# A minibinder against arsenate reductase

The binder covered a patch on arsenate reductase from Pseudomonadota formed by two helices and the loops that follow them. This surface combined small alanines, larger nonpolar side chains and exposed glutamates. The 80-residue minibinder met it mainly through helices 1 and 3.

Target sequence: MTSHITLYGLKNCDTMRKAGRWLTQAGLDWQLHDWRRDGVPAALLRELAGKLGWEKLLNRTSQTWRQLPEAERQALLQASGAEAQARALKLMQAHPALIRRPVLQLRTEKEGKTRFLLRFSPETYAEFFAGNNF

Starting binder: PSEVEILEKILDVLLRIAFEVVGFRNPELLREVRRIEREYRRKRRERKLNKKIIKRLMKEVLKILKRARKKEEKEEEKSQ

Modelled complex:
Amino acid sequence: MTSHITLYGLKNCDTMRKAGRWLTQAGLDWQLHDWRRDGVPAALLRELAGKLGWEKLLNRTSQTWRQLPEAERQALLQASGAEAQARALKLMQAHPALIRRPVLQLRTEKEGKTRFLLRFSPETYAEFFAGNNF
Amino acid sequence: PSEVEILEKILDVLLRIAFEVVGFRNPELLREVRRIEREYRRKRRERKLNKKIIKRLMKEVLKILKRARKKEEKEEEKSQ
Repeated sequence: MTSHITLYGLKNCDTMRKAGRWLTQAGLDWQLHDWRRDGVPAALLRELAGKLGWEKLLNRTSQTWRQLPEAERQALLQASGAEAQARALKLMQAHPALIRRPVLQLRTEKEGKTRFLLRFSPETYAEFFAGNNF
Repeated sequence: PSEVEILEKILDVLLRIAFEVVGFRNPELLREVRRIEREYRRKRRERKLNKKIIKRLMKEVLKILKRARKKEEKEEEKSQ
């Protein structure tokens, strides 16, 4: 097997534990990238936003979002295009709890391709791996 | 574990999901899932599973899941 599986999120989240357990039970080797412990690299966030869309990545239903200063929320909500993305990514770097979790990454060395899946369910994970080379 | 063993575990999960999603409400689709499961179990017993065969079976299960979900979407639209 020449593939690398990474699970991004916050370590002590229930859905992160469920996703990790699924991967382990399937016999897949995987690594945890905890945003708080390991950081939120700008280049990685740009890649995620490019492939998933920043709107899907940003969790605006979280308490963290509600506790942001109103000016920061309004600046993002009133922006568009590249400015909106840049503002959203900056917020997610400052407040990793705003990043929807888990984010599953599959990178295959043979193809040099990276694929992402946002959020966990047993069904979507099984379908993801069934539909991709790994 | 080997690639074949990992793929088998994933197909096992997919088949379980397919039985749950299809259920007895969709006898045509249920019959298709059962046919795939029988072929999978037979080839496993005969030690004839390989990566290509398992991926083909997975693709068939994914098609069934797509069809089952499409039927559910139409039923929900009727209830609205």

All structures and binding changes described here were computed, and none was confirmed by measurement. Each trial tested one binder mutation against the parent sequence, meaning the best design up to that point.

## The E127 region and a binder loop

Trial 1 assessed R69→L, and the binder was predicted to fall far short of the parent sequence. In helix 3, R69 had formed a salt bridge with target E127. Leucine has no charge to offer that carboxylate, which probably explained the loss, although the variant could not be placed reliably on the target.

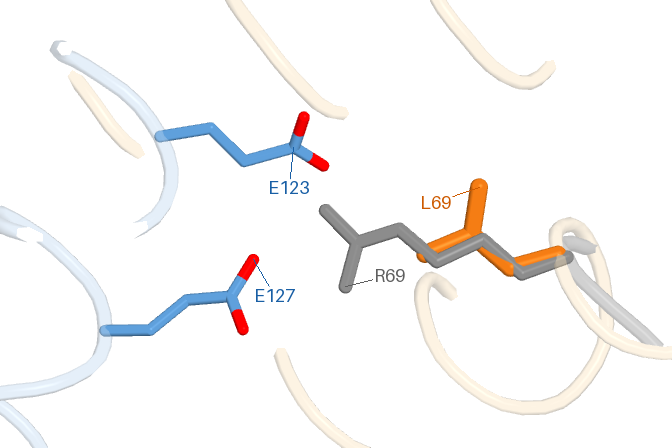
R69→L overlaid on the parent pose, with the old side chain gray, the new one orange, and target E123 and E127 blue. Each close-up shows one of several predicted models, with close polar atoms joined by dashes; some don't hold up in repeat predictions, and the text doesn't count them.

In trial 2, F24→H was estimated to leave binding essentially unchanged. Neither side chain kept a steady hold on the target from this loop, so the more polar ring apparently had no interaction to disturb.

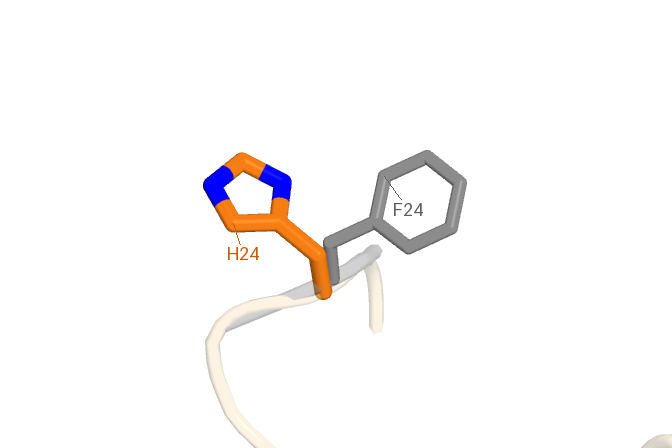
F24→H, with no target residue near enough to draw.

Introduced in trial 3, L14→Q produced a predicted loss in binding. L14, in helix 1, had rested against target A126, E127 and A130. The variant's position was uncertain, but a polar amide plausibly made a poor cover for the alanine methyl groups.

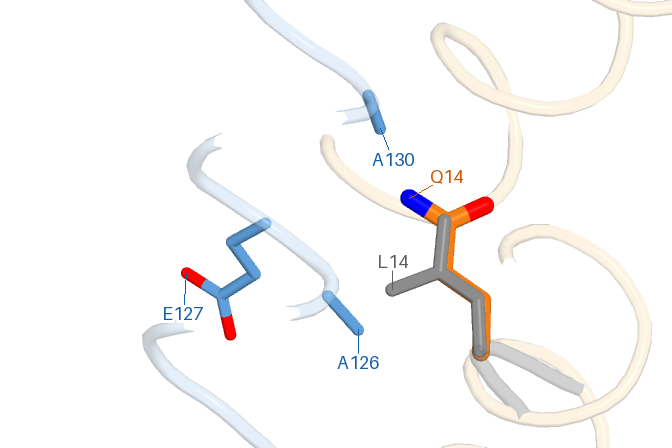
L14→Q overlaid on the parent pose, beside target A126, E127 and A130.

With L14→E in trial 4, the binder was expected to grip the target less well, and again no dependable arrangement emerged. Glutamate might have been repelled by target E127, but neutral glutamine had also lost ground, making the missing nonpolar surface the simpler explanation. L14 stayed.

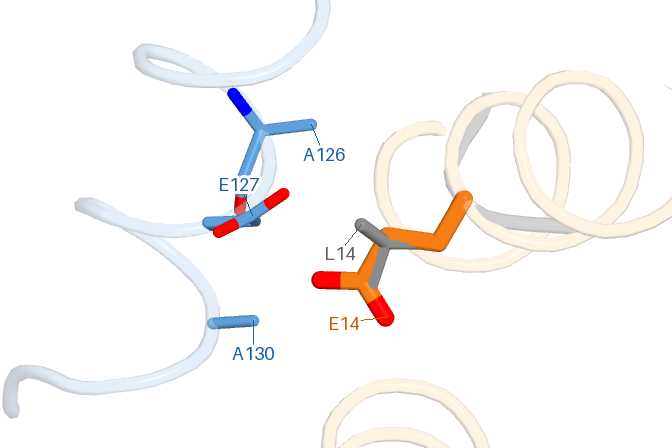
L14→E overlaid on the parent pose, beside target A126, E127 and A130.

## The target's C-terminal tail

In trial 5, K55→R was expected to strengthen the complex. The helix 3 lysine had hydrogen-bonded to target N133, whereas arginine reached the backbone of target F134. Binder I10 also picked up contact with target A130. Arginine's longer reach and multiple hydrogen-bond donors may have suited the exposed tail, and R55 joined the parent sequence.

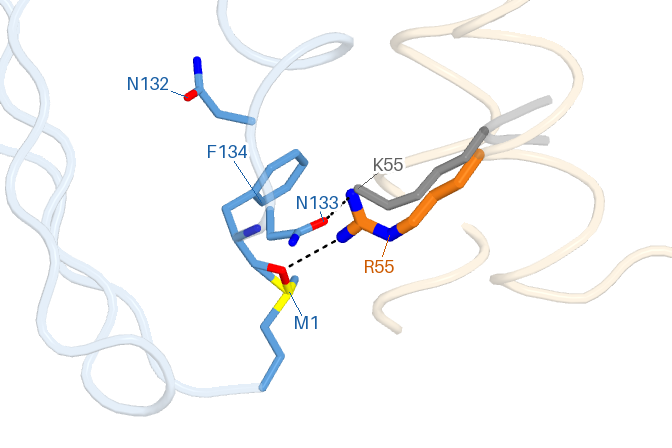
K55→R near target M1, N132, N133 and F134.

Trial 6, I6→F, gave a binder predicted to be much looser than the parent sequence. I6, in helix 1, had nestled against target G27, L28 and F134. The variant had no trustworthy placement, so crowding by the rigid ring remained only a likely explanation.

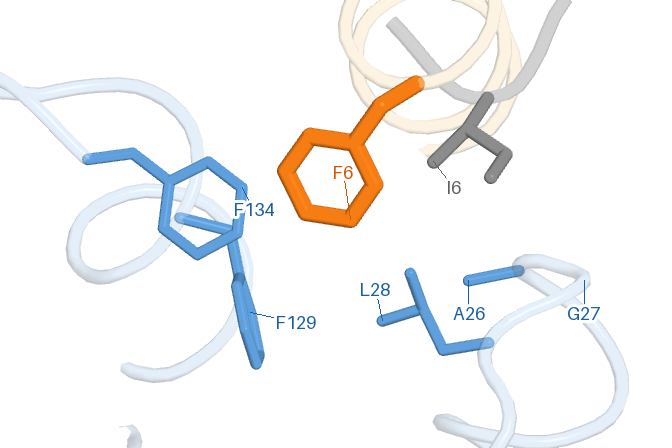
I6→F among target A26, G27, L28, F129 and F134.

## Helix 3 against the target's last helix

Trial 7 assessed L62→E, which was predicted to perform far below the parent sequence. L62 had lain across target E127 and A130. No reliable complex was obtained, but the mutation presumably both removed nonpolar packing and brought like charges together.

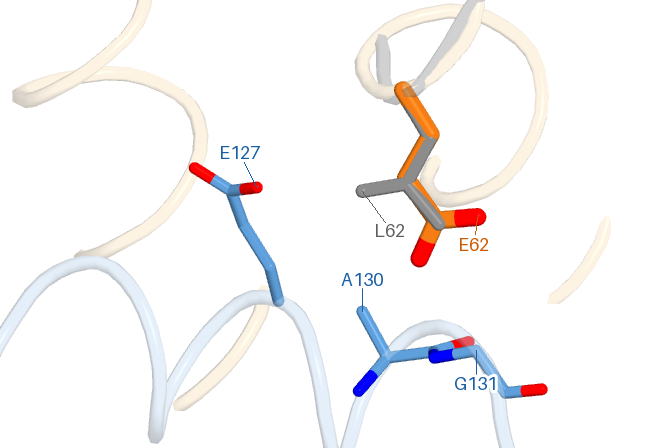
L62→E overlaid on the parent pose, beside target E127, A130 and G131.

In trial 8, M58→Q was estimated to diminish binding sharply. M58 had covered target A130, and the variant's placement was unresolved. Glutamine is close to methionine in size, which suggested that its polarity was the problem opposite a methyl group.

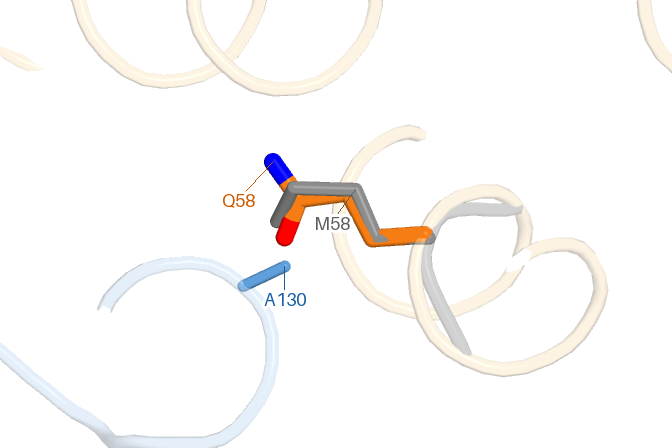
M58→Q overlaid on the parent pose, beside target A130.

Introduced in trial 9, M58→I produced a large predicted gain in binding. Isoleucine still met target A130, but the binder shifted. Binder I10 left target A130 and F134 for W22, and binder V13 lost target A126. Binder E3 reached target F134, and binder I17 reached target P122. A shorter, stiffer nonpolar side chain may have let the helices seat better. I58 was carried forward.

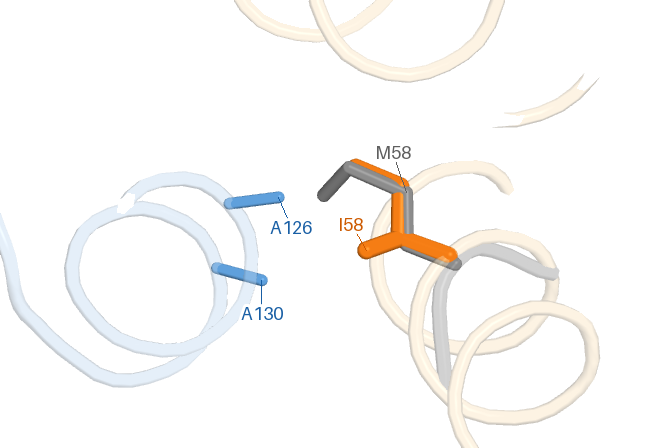
M58→I near target A126 and A130, with the old binder overlaid on the new pose.

With R69→E in trial 10, the binder was predicted to grip less well. In the shifted pose, R69 had paired with target E123, and glutamate made no lasting contact in its place. Together with the leucine trial, this pointed to a need for positive charge here.

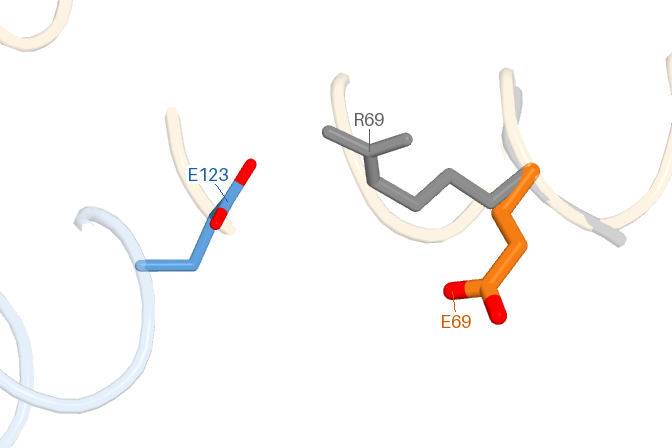
R69→E near target E123.

In trial 11, L65→F was expected to weaken the complex greatly. Both side chains lay against target E123, so the contacts did not explain the loss. The bulkier ring may have fitted poorly, but the parent sequence kept leucine on the predicted outcome alone.

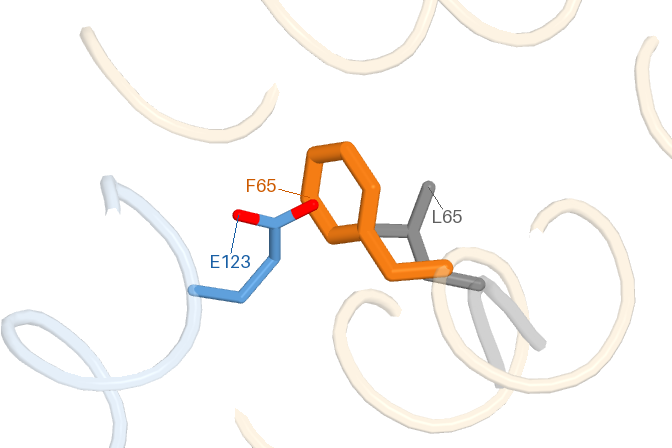
L65→F beside target E123.

## Helix 1 between W22 and F134

Trial 12, I6→L, gave a binder predicted to be looser than the parent sequence. Leucine kept target L28 and F134 but lost A26. Binder E3 and L7 came off target F134, and binder R55 came off target A130. New contacts from binder L7, I10 and V13 to target A130, F129 and Q25, respectively, apparently did not compensate. Since leucine and isoleucine are isomers, shape probably mattered.

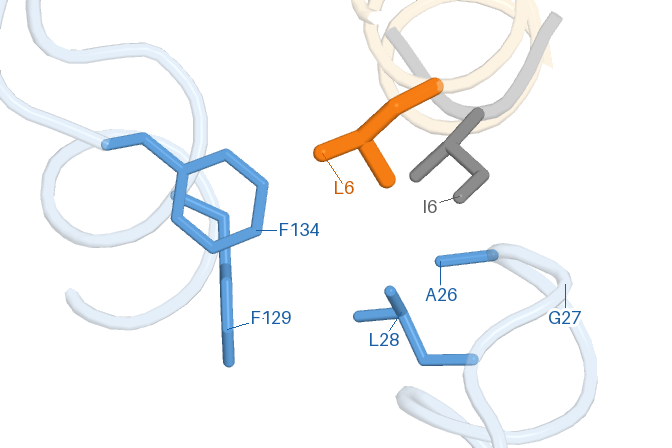
I6→L among target A26, G27, L28, F129 and F134.

Trial 13 assessed L7→F, and the binder was predicted to do far worse than the parent sequence. Phenylalanine retained leucine's contact with target F134 and added A130, while binder V13 reached target Q25. These additions did not account for the result, and they showed that a wider footprint need not score as a better fit.

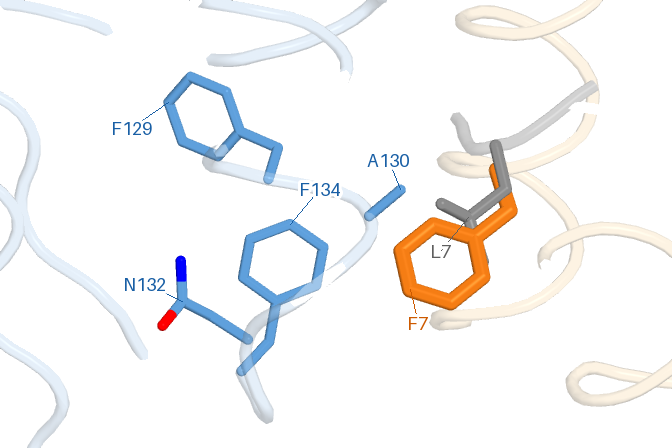
L7→F near target F129, A130, N132 and F134.

In trial 14, V13→M was estimated to boost binding. Valine had only grazed target W22, whereas methionine settled against W22, Q25 and A26. Its long, flexible side chain probably filled space that valine could not reach. On helix 3, I58 also gained target A126, and K66 formed a salt bridge with target E127. M13 entered the parent sequence.

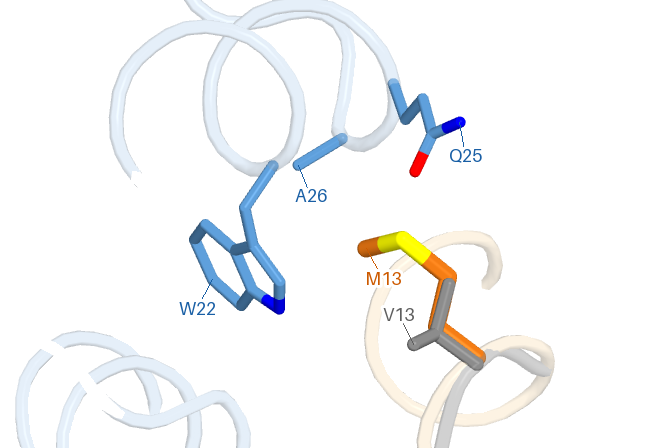
V13→M against target W22, Q25 and A26.

Introduced in trial 15, I6→V produced no net change in predicted binding. Valine kept target L28 and F134 and added A26, while binder P1 lost target G27. Valine and isoleucine both branch at the β-carbon, unlike leucine and phenylalanine, suggesting that this site preferred that compact shape. I6 was retained.

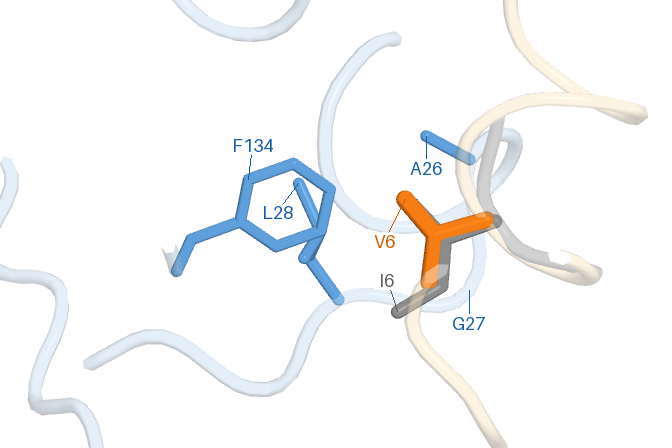
I6→V among target A26, G27, L28 and F134.

## The end of helix 1 and the first half of helix 3

With V22→I in trial 16, the binder was expected to grip about as well as before. Neither residue engaged the target consistently from helix 1, so the extra carbon seemingly had nothing to contribute. V22 stayed.

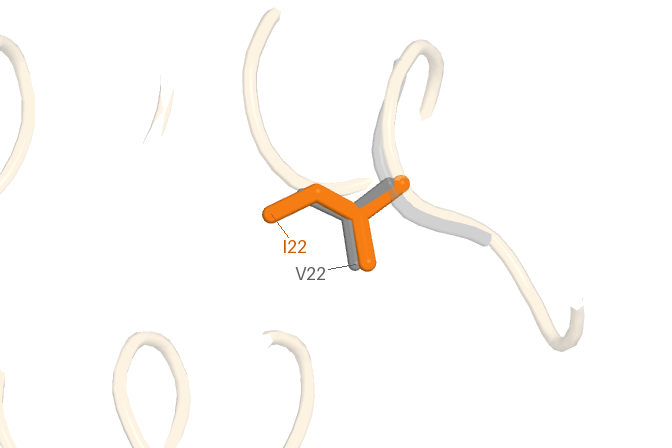
V22→I, with no target residue near enough to draw.

In trial 17, K51→P was expected to leave the complex about as strong, and it was not kept. Neither residue held a steady target contact, though binder K59 came to rest on target A130. Proline usually disrupts helices but was probably tolerated because this position lay at the start of helix 3.

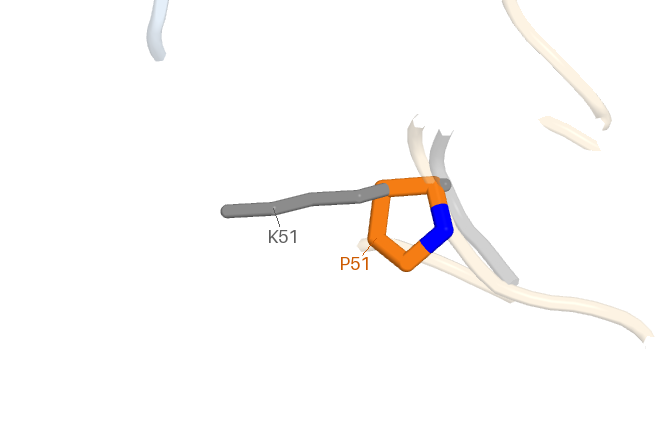
K51→P, with no target residue near enough to draw.

Trial 18, K59→R, gave a binder predicted to be on par with the parent sequence, and it was not adopted. Both side chains merely brushed target A130. Unlike at position 55, arginine found no hydrogen-bonding partner on the target.

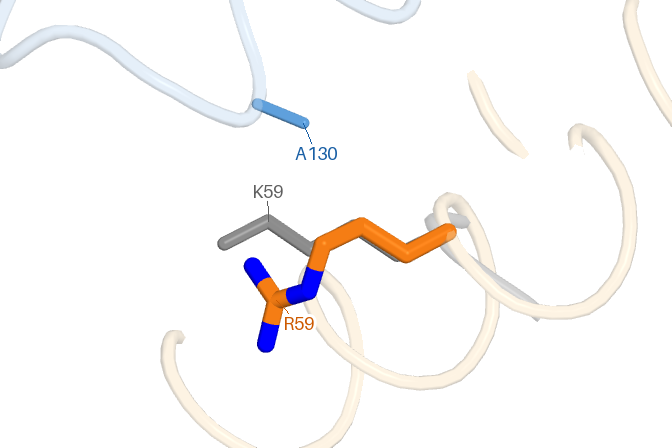
K59→R near target A130.

## The resulting complex

The best design carried V13→M/K55→R/M58→I. It was predicted to bind far better than the starting binder, with a confidently modelled interface.

Final binder: PSEVEILEKILDMLLRIAFEVVGFRNPELLREVRRIEREYRRKRRERKLNKKIIRRLIKEVLKILKRARKKEEKEEEKSQ

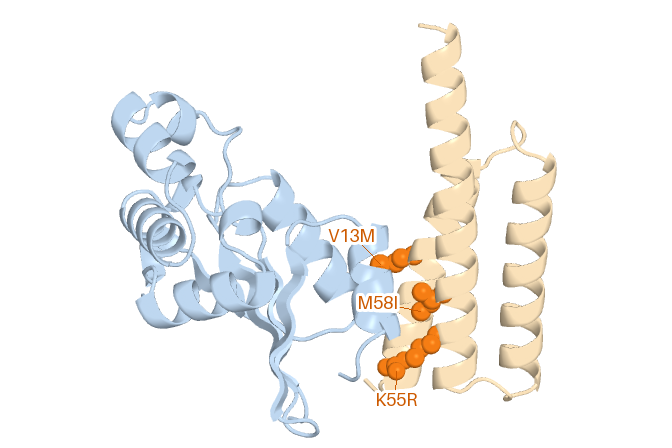
The final complex, with the target pale blue, the binder pale orange and the side chains changed from the start as orange spheres.

## What this target wants

The predictions favored a nonpolar center over target A126 and A130, with isoleucine at binder position 58 and leucine at 14 and 62. Polar or acidic replacements at these positions all reduced predicted binding.

Around that center, the preferred size depended on the site. Target W22, Q25 and A26 favored methionine's reach at binder position 13, next to binder I10, which lay on target W22, A126 and F129. Target L28 and F134 favored isoleucine or valine over leucine at binder position 6. Phenylalanine was strongly disfavored at binder positions 6, 7 and 65, with leucine preferred at the latter two.

At the edges, the predictions favored positive side chains. In the final model, binder R69 paired with target E123, binder K66 paired with target E127, and binder R55 hydrogen-bonded to the backbone of target N132. Removing or reversing the charge at position 69 was unfavorable, while the mutations tried at binder positions 22, 24, 51 and 59, which had little or no hold on the target, made little predicted difference.